The starting design, a 124-residue nanobody, had no reliably modeled position on its target, the cold shock-like protein CspA.

Target sequence: MTTGVVKWFNLQKGYGFIQRSDKPNNDVFVHISALQEAGIHILNEGDKVSFDLSESKGKISATNLKLLNN

Starting nanobody: QVQLVESGGGLVQTGDSLRLSCAASGRTSSIEWMGWFRQAPGKERELVAAINSDGSYAYYADFAKGRFTISRDNAKNMLYLRMSSLKPEDTAVYYCAASEDFYGYWDDEDYSYWGQGTQVTVSS

Here is the predicted structure of the unmutated complex.
Amino acid sequence: MTTGVVKWFNLQKGYGFIQRSDKPNNDVFVHISALQEAGIHILNEGDKVSFDLSESKGKISATNLKLLNN
Amino acid sequence: QVQLVESGGGLVQTGDSLRLSCAASGRTSSIEWMGWFRQAPGKERELVAAINSDGSYAYYADFAKGRFTISRDNAKNMLYLRMSSLKPEDTAVYYCAASEDFYGYWDDEDYSYWGQGTQVTVSS
């Protein structure tokens, strides 16, 4: 489990990026499906989140998202 | 296929500004991310800036923030990098790159198309 801060999310494009606390220069991709599975309607710049890293075909994305209110 | 051709490099002095251009041709409608990378002698190639297809998000490396601006003109299939307040440490070959993927805009391995590079040299 990793934490991070949302850098950008666009509902029309269906993806965004989270700045990782453990590797702040390597943003992690997040797809809208991960928001839907977590019951999250939108991510806003500056939102704090926890997530898992999932790798598929050499691509890393955020899964198991949770909004962190602090 | 996509072809990328950089231009606008050259020799400049510390404090100068320079605009790099990258002309894209071929099947450009499939490109999601375009970026500028640079490689100085003895160093690894590093991301300078990247911009998504509609320009709604642009990323800048820490060394570029406040000094460099990435932009793209999709009608002309052009990518630009305006560099200001140039320093000797900005001396490098600058590469235009393009990717059809969404995932790893910061990672040079996610870019499938590359230009030949344009040299920027900043004298003290």

All structures were computed, and the effects on binding are estimates from them that have not been tested experimentally. Numbering runs sequentially along each chain rather than following an antibody scheme. Every mutation was made in the nanobody, on the current lead, meaning the best design up to that point.

The variant containing W106D, in CDR3, was predicted to bind more tightly than the start and became the current lead. The complex now took a defined pose, with Asp106 forming a salt bridge to the target's Lys59. Replacing a bulky indole with a carboxylate plausibly gave the loop an anchor on that positive charge.

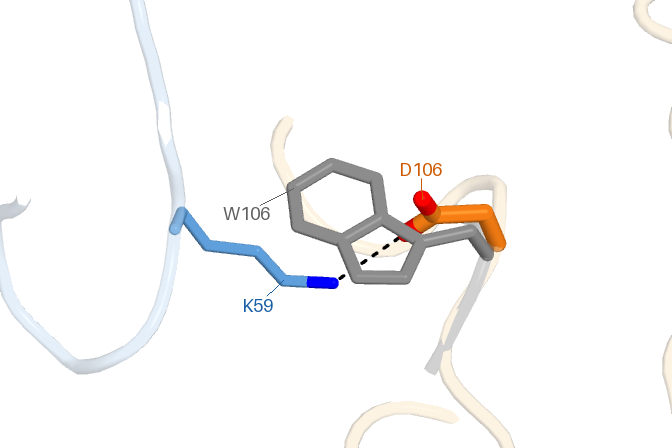
W106D near Lys59, with the old binder laid onto the new pose, the old side chain gray, the new one orange and target residues blue. Here and below, any dashes link polar atoms that lie close in one sampled model; a bond that most other predictions lack is treated as absent in the text.

With D54P in CDR2, the modeled hold on the target loosened greatly. Asp54 had formed a salt bridge with the target's Lys13, and the variant had no dependable pose. Proline removes the charge and restricts the backbone, and either could have contributed.

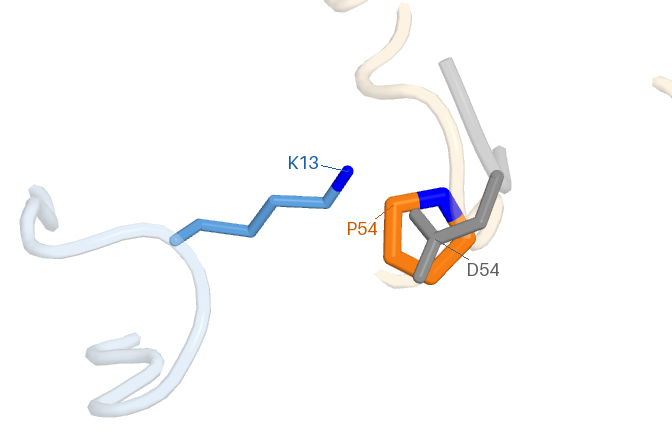
D54P with the target's Lys13.

D54Y/Y59W/D107E likely placed the nanobody far below the current lead as a binder. The pose became uncertain. The variant gave up the Asp54 charge and enlarged two marginal contacts: Tyr59 in CDR2 had grazed the target's Phe17 and Asp27, and Asp107 in CDR3 had grazed Lys59. Their separate effects were unresolved.

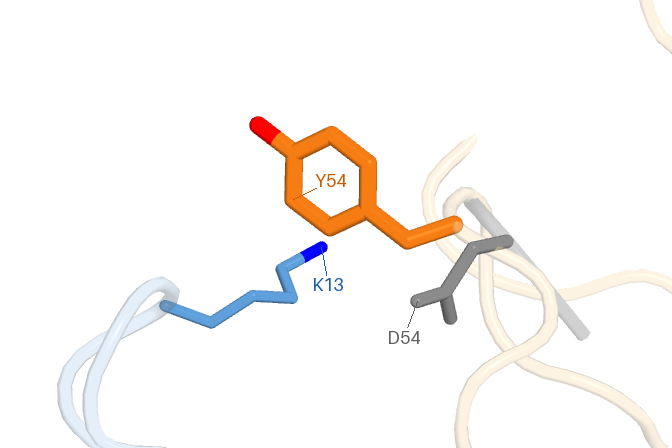
D54Y with the target's Lys13.

D54Y alone was computed to be detrimental to binding, though less so than the triple mutation, and again left no clear pose. Neither tyrosine nor proline can form a salt bridge with the target's Lys13, suggesting that the acid mattered at this stage.

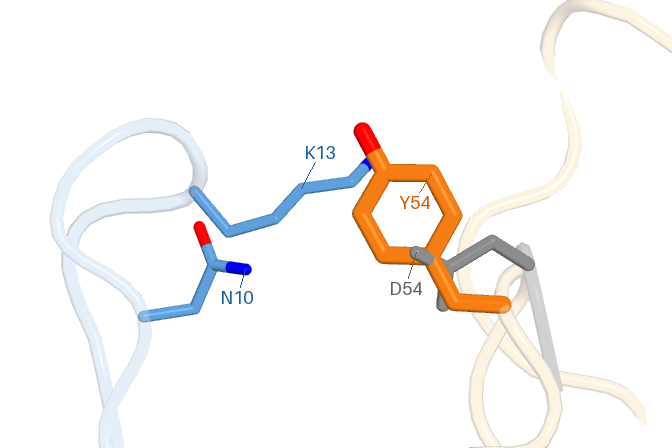
D54Y with the target's Asn10 and Lys13.

The variant carrying Y59K/Y103I/D107T was predicted to bind more loosely and could not be placed reliably. Tyr103 in CDR3 had rested against the target's Phe29 and Lys59 and hydrogen-bonded to Lys59 through the backbone. Losing that ring, or adding positive charge near a lysine-rich surface, could have hurt, but no single cause was isolated.

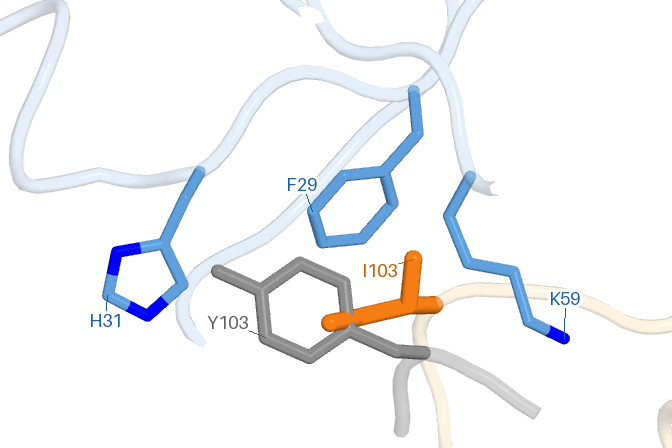
Y103I with the target's Phe29, His31 and Lys59.

Once D110Y was present in CDR3, the modeled grip tightened greatly, and this variant became the current lead. Asp110 had been salt-bridged to the target's Lys59. Tyr110 instead lay against that lysine and hydrogen-bonded to the backbone of Lys57. The binder's Tyr59 also gained packing on the target's Phe17, and Tyr105 on Lys59. With Asp106 already supplying a countercharge, a ring against the lysine's hydrocarbon stem was apparently worth more than a second acid.

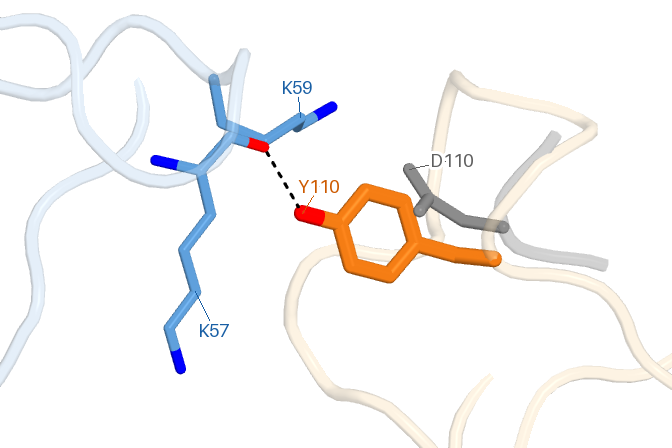
D110Y with the target's Lys57 and Lys59.

With Y103I alone, the nanobody likely ranked far below the current lead, and its pose was no longer well defined. In this background, the smaller, branched isoleucine apparently could not replace the tyrosine lying against the target's Phe29 and Lys59.

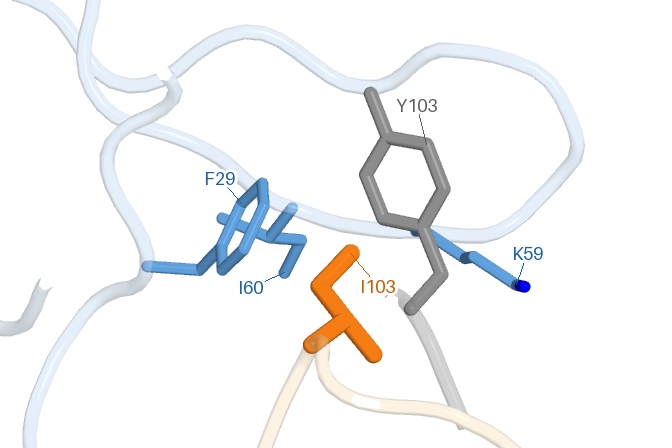
Y103I with the target's Phe29, Lys59 and Ile60.

For predicted binding, S56M/F102I/Y103I was beneficial, and all three mutations were carried forward. Met56 in CDR2 contacted the target's Trp8 as serine had, but offered the indole a longer, nonpolar partner. Ile102 in CDR3 kept the packing on Tyr15 and Phe29 while losing His31. Ile103 kept Phe29 and the backbone hydrogen bond to Lys59, but no longer packed on that lysine, and Tyr110 lost its bond to Lys57. These losses did not explain the gain. Since Y103I had failed alone, its effect seemed to depend on one or both accompanying mutations.

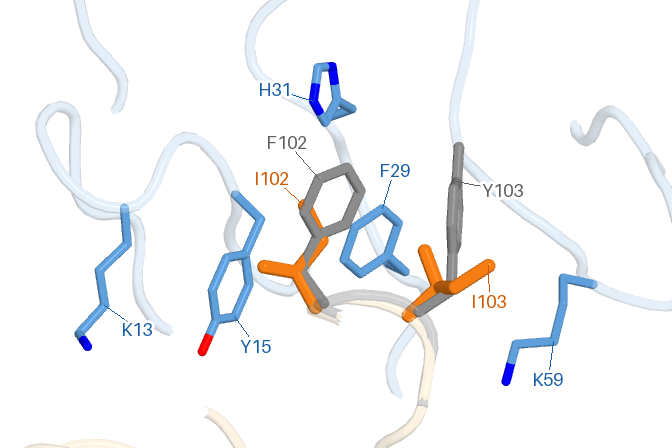
F102I/Y103I with the target's Lys13, Tyr15, Phe29, His31 and Lys59.

The sequence containing S53M/Y105F/D106N was expected to bind much more loosely, and no trustworthy pose emerged. Ser53 in CDR2 had hydrogen-bonded to the target's Lys13, Tyr105 in CDR3 had packed against Phe17, Phe29 and Lys59, and Asp106 had paired with Lys59. Two hydroxyls and a charge disappeared together, so the loss could not be assigned to any one.

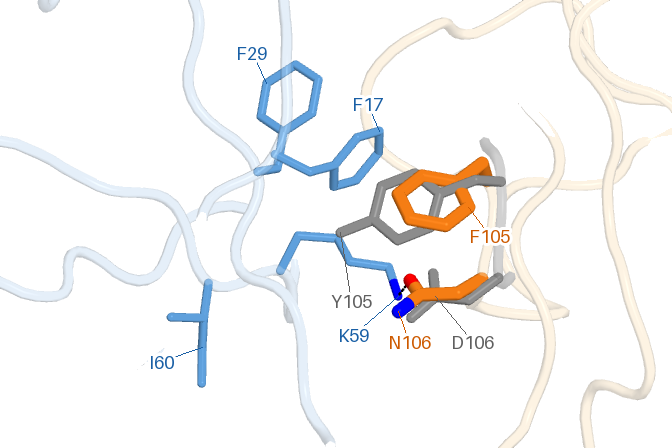
Y105F/D106N with the target's Phe17, Phe29, Lys59 and Ile60.

When S112D was introduced into CDR3, the computed hold weakened sharply and the pose became unreliable. Ser112 had made no persistent contact with the target, so the contacts offered no explanation. Another charge in an already acidic loop may have disturbed its shape.

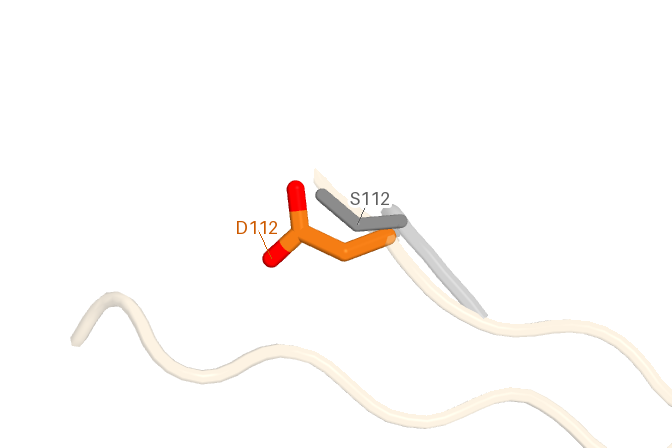
S112D, with the variant laid onto the earlier design's pose and no target residue close enough to draw.

With G104A in CDR3, the nanobody likely ranked above the current lead as a binder, and it took over that role. Gly104 had had no lasting target contact, and Ala104 only brushed the target's Lys59. However, Asp107 now packed on Lys59, and Tyr110 regained its hydrogen bond to the Lys57 backbone. Alanine restricts the backbone more than glycine and may have steadied the loop in a productive shape.

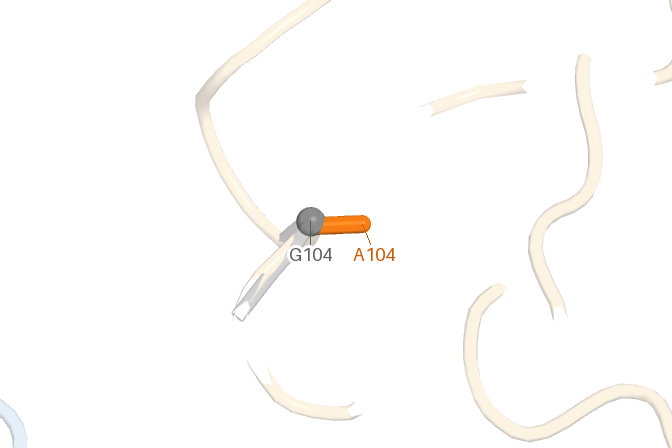
G104A, with no target residue close enough to draw.

I102A was detrimental to modeled binding. Ile102 had spanned the target's Tyr15 and Phe29, whereas Ala102 reached only Tyr15, and the binder's Tyr59 also lost its packing on Phe17. Phenylalanine and isoleucine had both bridged the two rings, and a methyl group was probably too short.

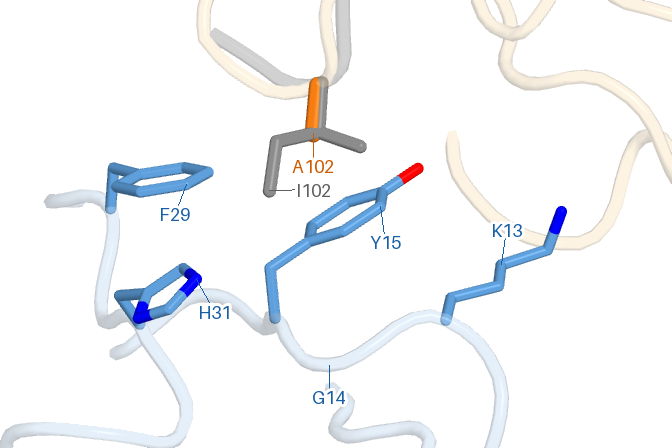
I102A with the target's Lys13, Gly14, Tyr15, Phe29 and His31.

The variant containing Y105L was predicted to bind far more loosely and lacked a convincing pose. Tyr105 had touched the target's Phe17, Phe29 and Lys59 at once. Leucine kept the hydrophobicity but presumably lacked the reach and flat face to join all three.

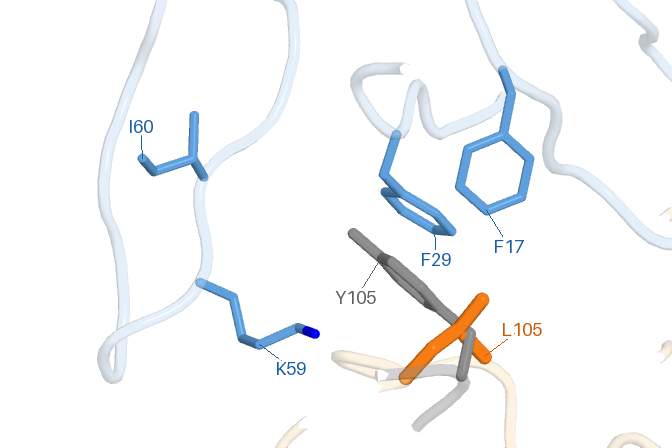
Y105L with the target's Phe17, Phe29, Lys59 and Ile60, the variant laid onto the earlier design's pose.

With E32Q in CDR1, the expected hold on the target loosened. Glu32 had packed against the target's Lys13 and Tyr15, forming a salt bridge with the first and a hydrogen bond with the second. Gln32 maintained none of these contacts. The two side chains are nearly the same size, so the charge probably held this one in place.

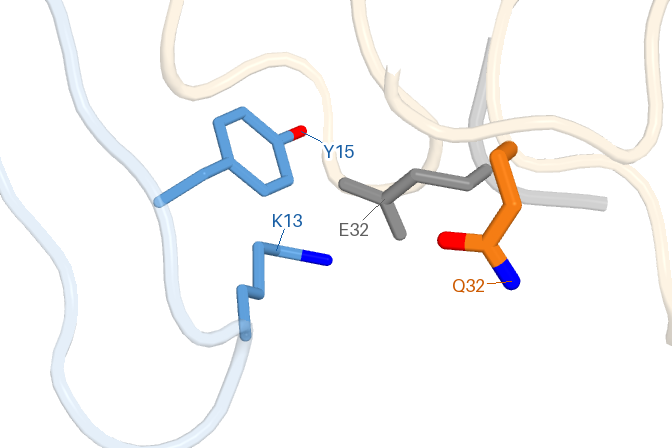
E32Q with the target's Lys13 and Tyr15.

Y105I likely put the nanobody far below the current lead as a binder. Like leucine, isoleucine left the pose undetermined, where Tyr105 had rested on the target's Phe17, Phe29 and Lys59. Aliphatic bulk thus seemed a poor substitute, although the roles of the ring and its hydroxyl were never separated.

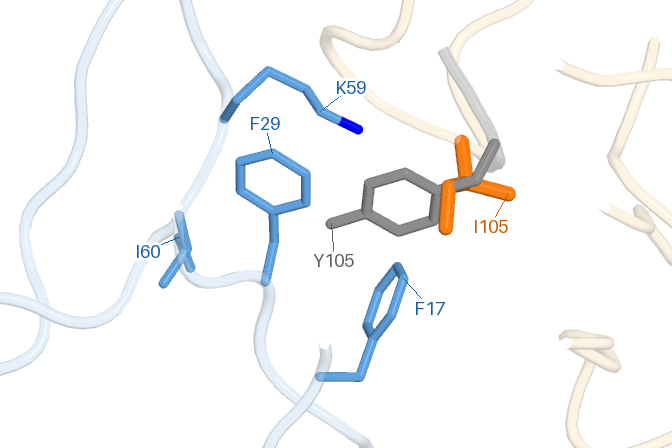
Y105I with the target's Phe17, Phe29, Lys59 and Ile60, the variant laid onto the earlier design's pose.

For computed binding, S53H was detrimental. His53 leaned against the target's Lys13 in place of the serine's hydrogen bond, and neighboring Asn52 lost its hydrogen bond to the target's Tyr15. The larger ring probably crowded a spot suited to a small polar group.

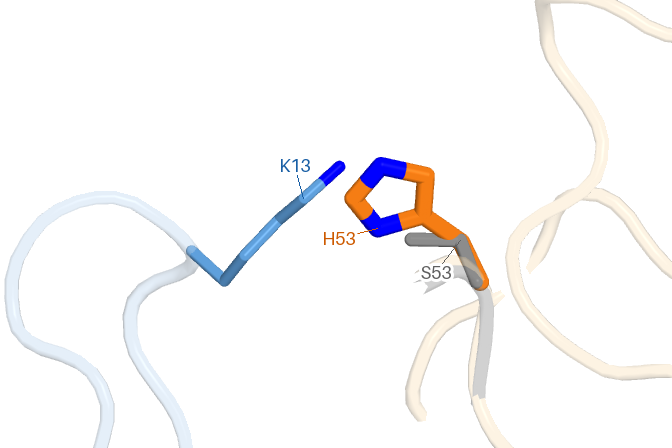
S53H with the target's Lys13.

The variant containing I103V was predicted to bind about as tightly as the current lead, which was retained. Val103 kept the contact with the target's Phe29 and the backbone hydrogen bond to Lys59. It lacked the packing on Lys59 that Ile103 had by then acquired, which apparently contributed little.

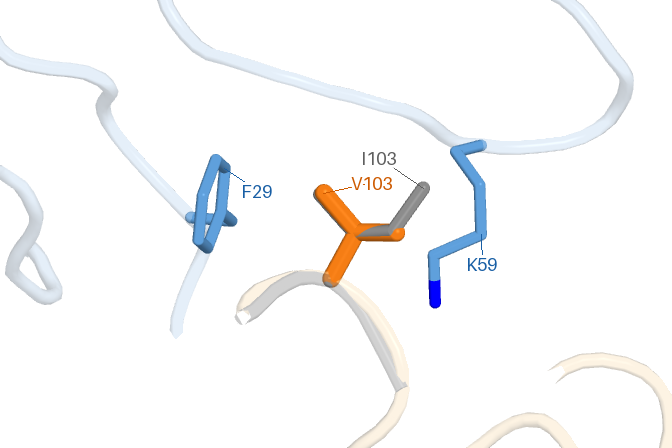
I103V with the target's Phe29 and Lys59.

The best design overall carried S56M/F102I/Y103I/G104A/W106D/D110Y. It had a confidently modeled interface and was predicted to bind far better than the start.

Final nanobody: QVQLVESGGGLVQTGDSLRLSCAASGRTSSIEWMGWFRQAPGKERELVAAINSDGMYAYYADFAKGRFTISRDNAKNMLYLRMSSLKPEDTAVYYCAASEDIIAYDDDEYYSYWGQGTQVTVSS

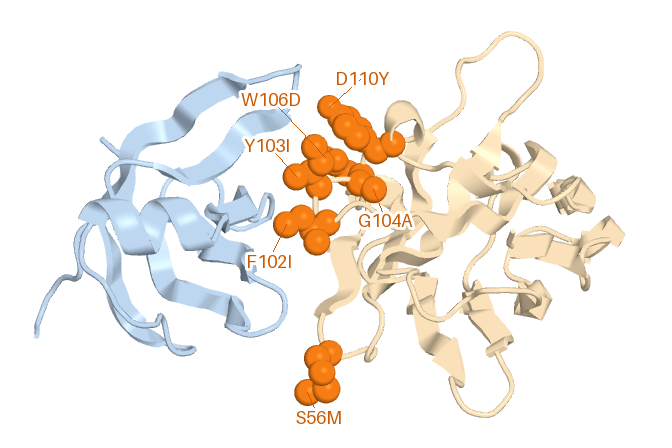
The final complex, with the target pale blue, the binder pale orange and side chains that differ from the start as orange spheres.

Taken together, the predictions favored covering the target's exposed aromatic strand surface with rings and nonpolar side chains. Tyrosine at binder position 105 was central, and position 102 needed enough hydrophobic bulk to span Tyr15 and Phe29. Position 103 accepted isoleucine or valine only after S56M/F102I was in place. The binder's Trp33, Met56, Tyr57 and Tyr59 extended the cover across the target's Trp8, Tyr15 and Phe17.

The two flanking lysines favored precisely placed partners. The target's Lys13 was best served by an acid at position 32 and a small hydroxyl at 53. Asp54 was also worth keeping when tested, though it was not among the final contacts. The target's Lys59 favored an acid at 106 and a tyrosine at 110, with alanine preferred to glycine at 104. The predictions argued against neutralizing Glu32, enlarging Ser53, trimming position 102 to alanine, making position 105 aliphatic, or adding an acid at 112, where it had no target partner.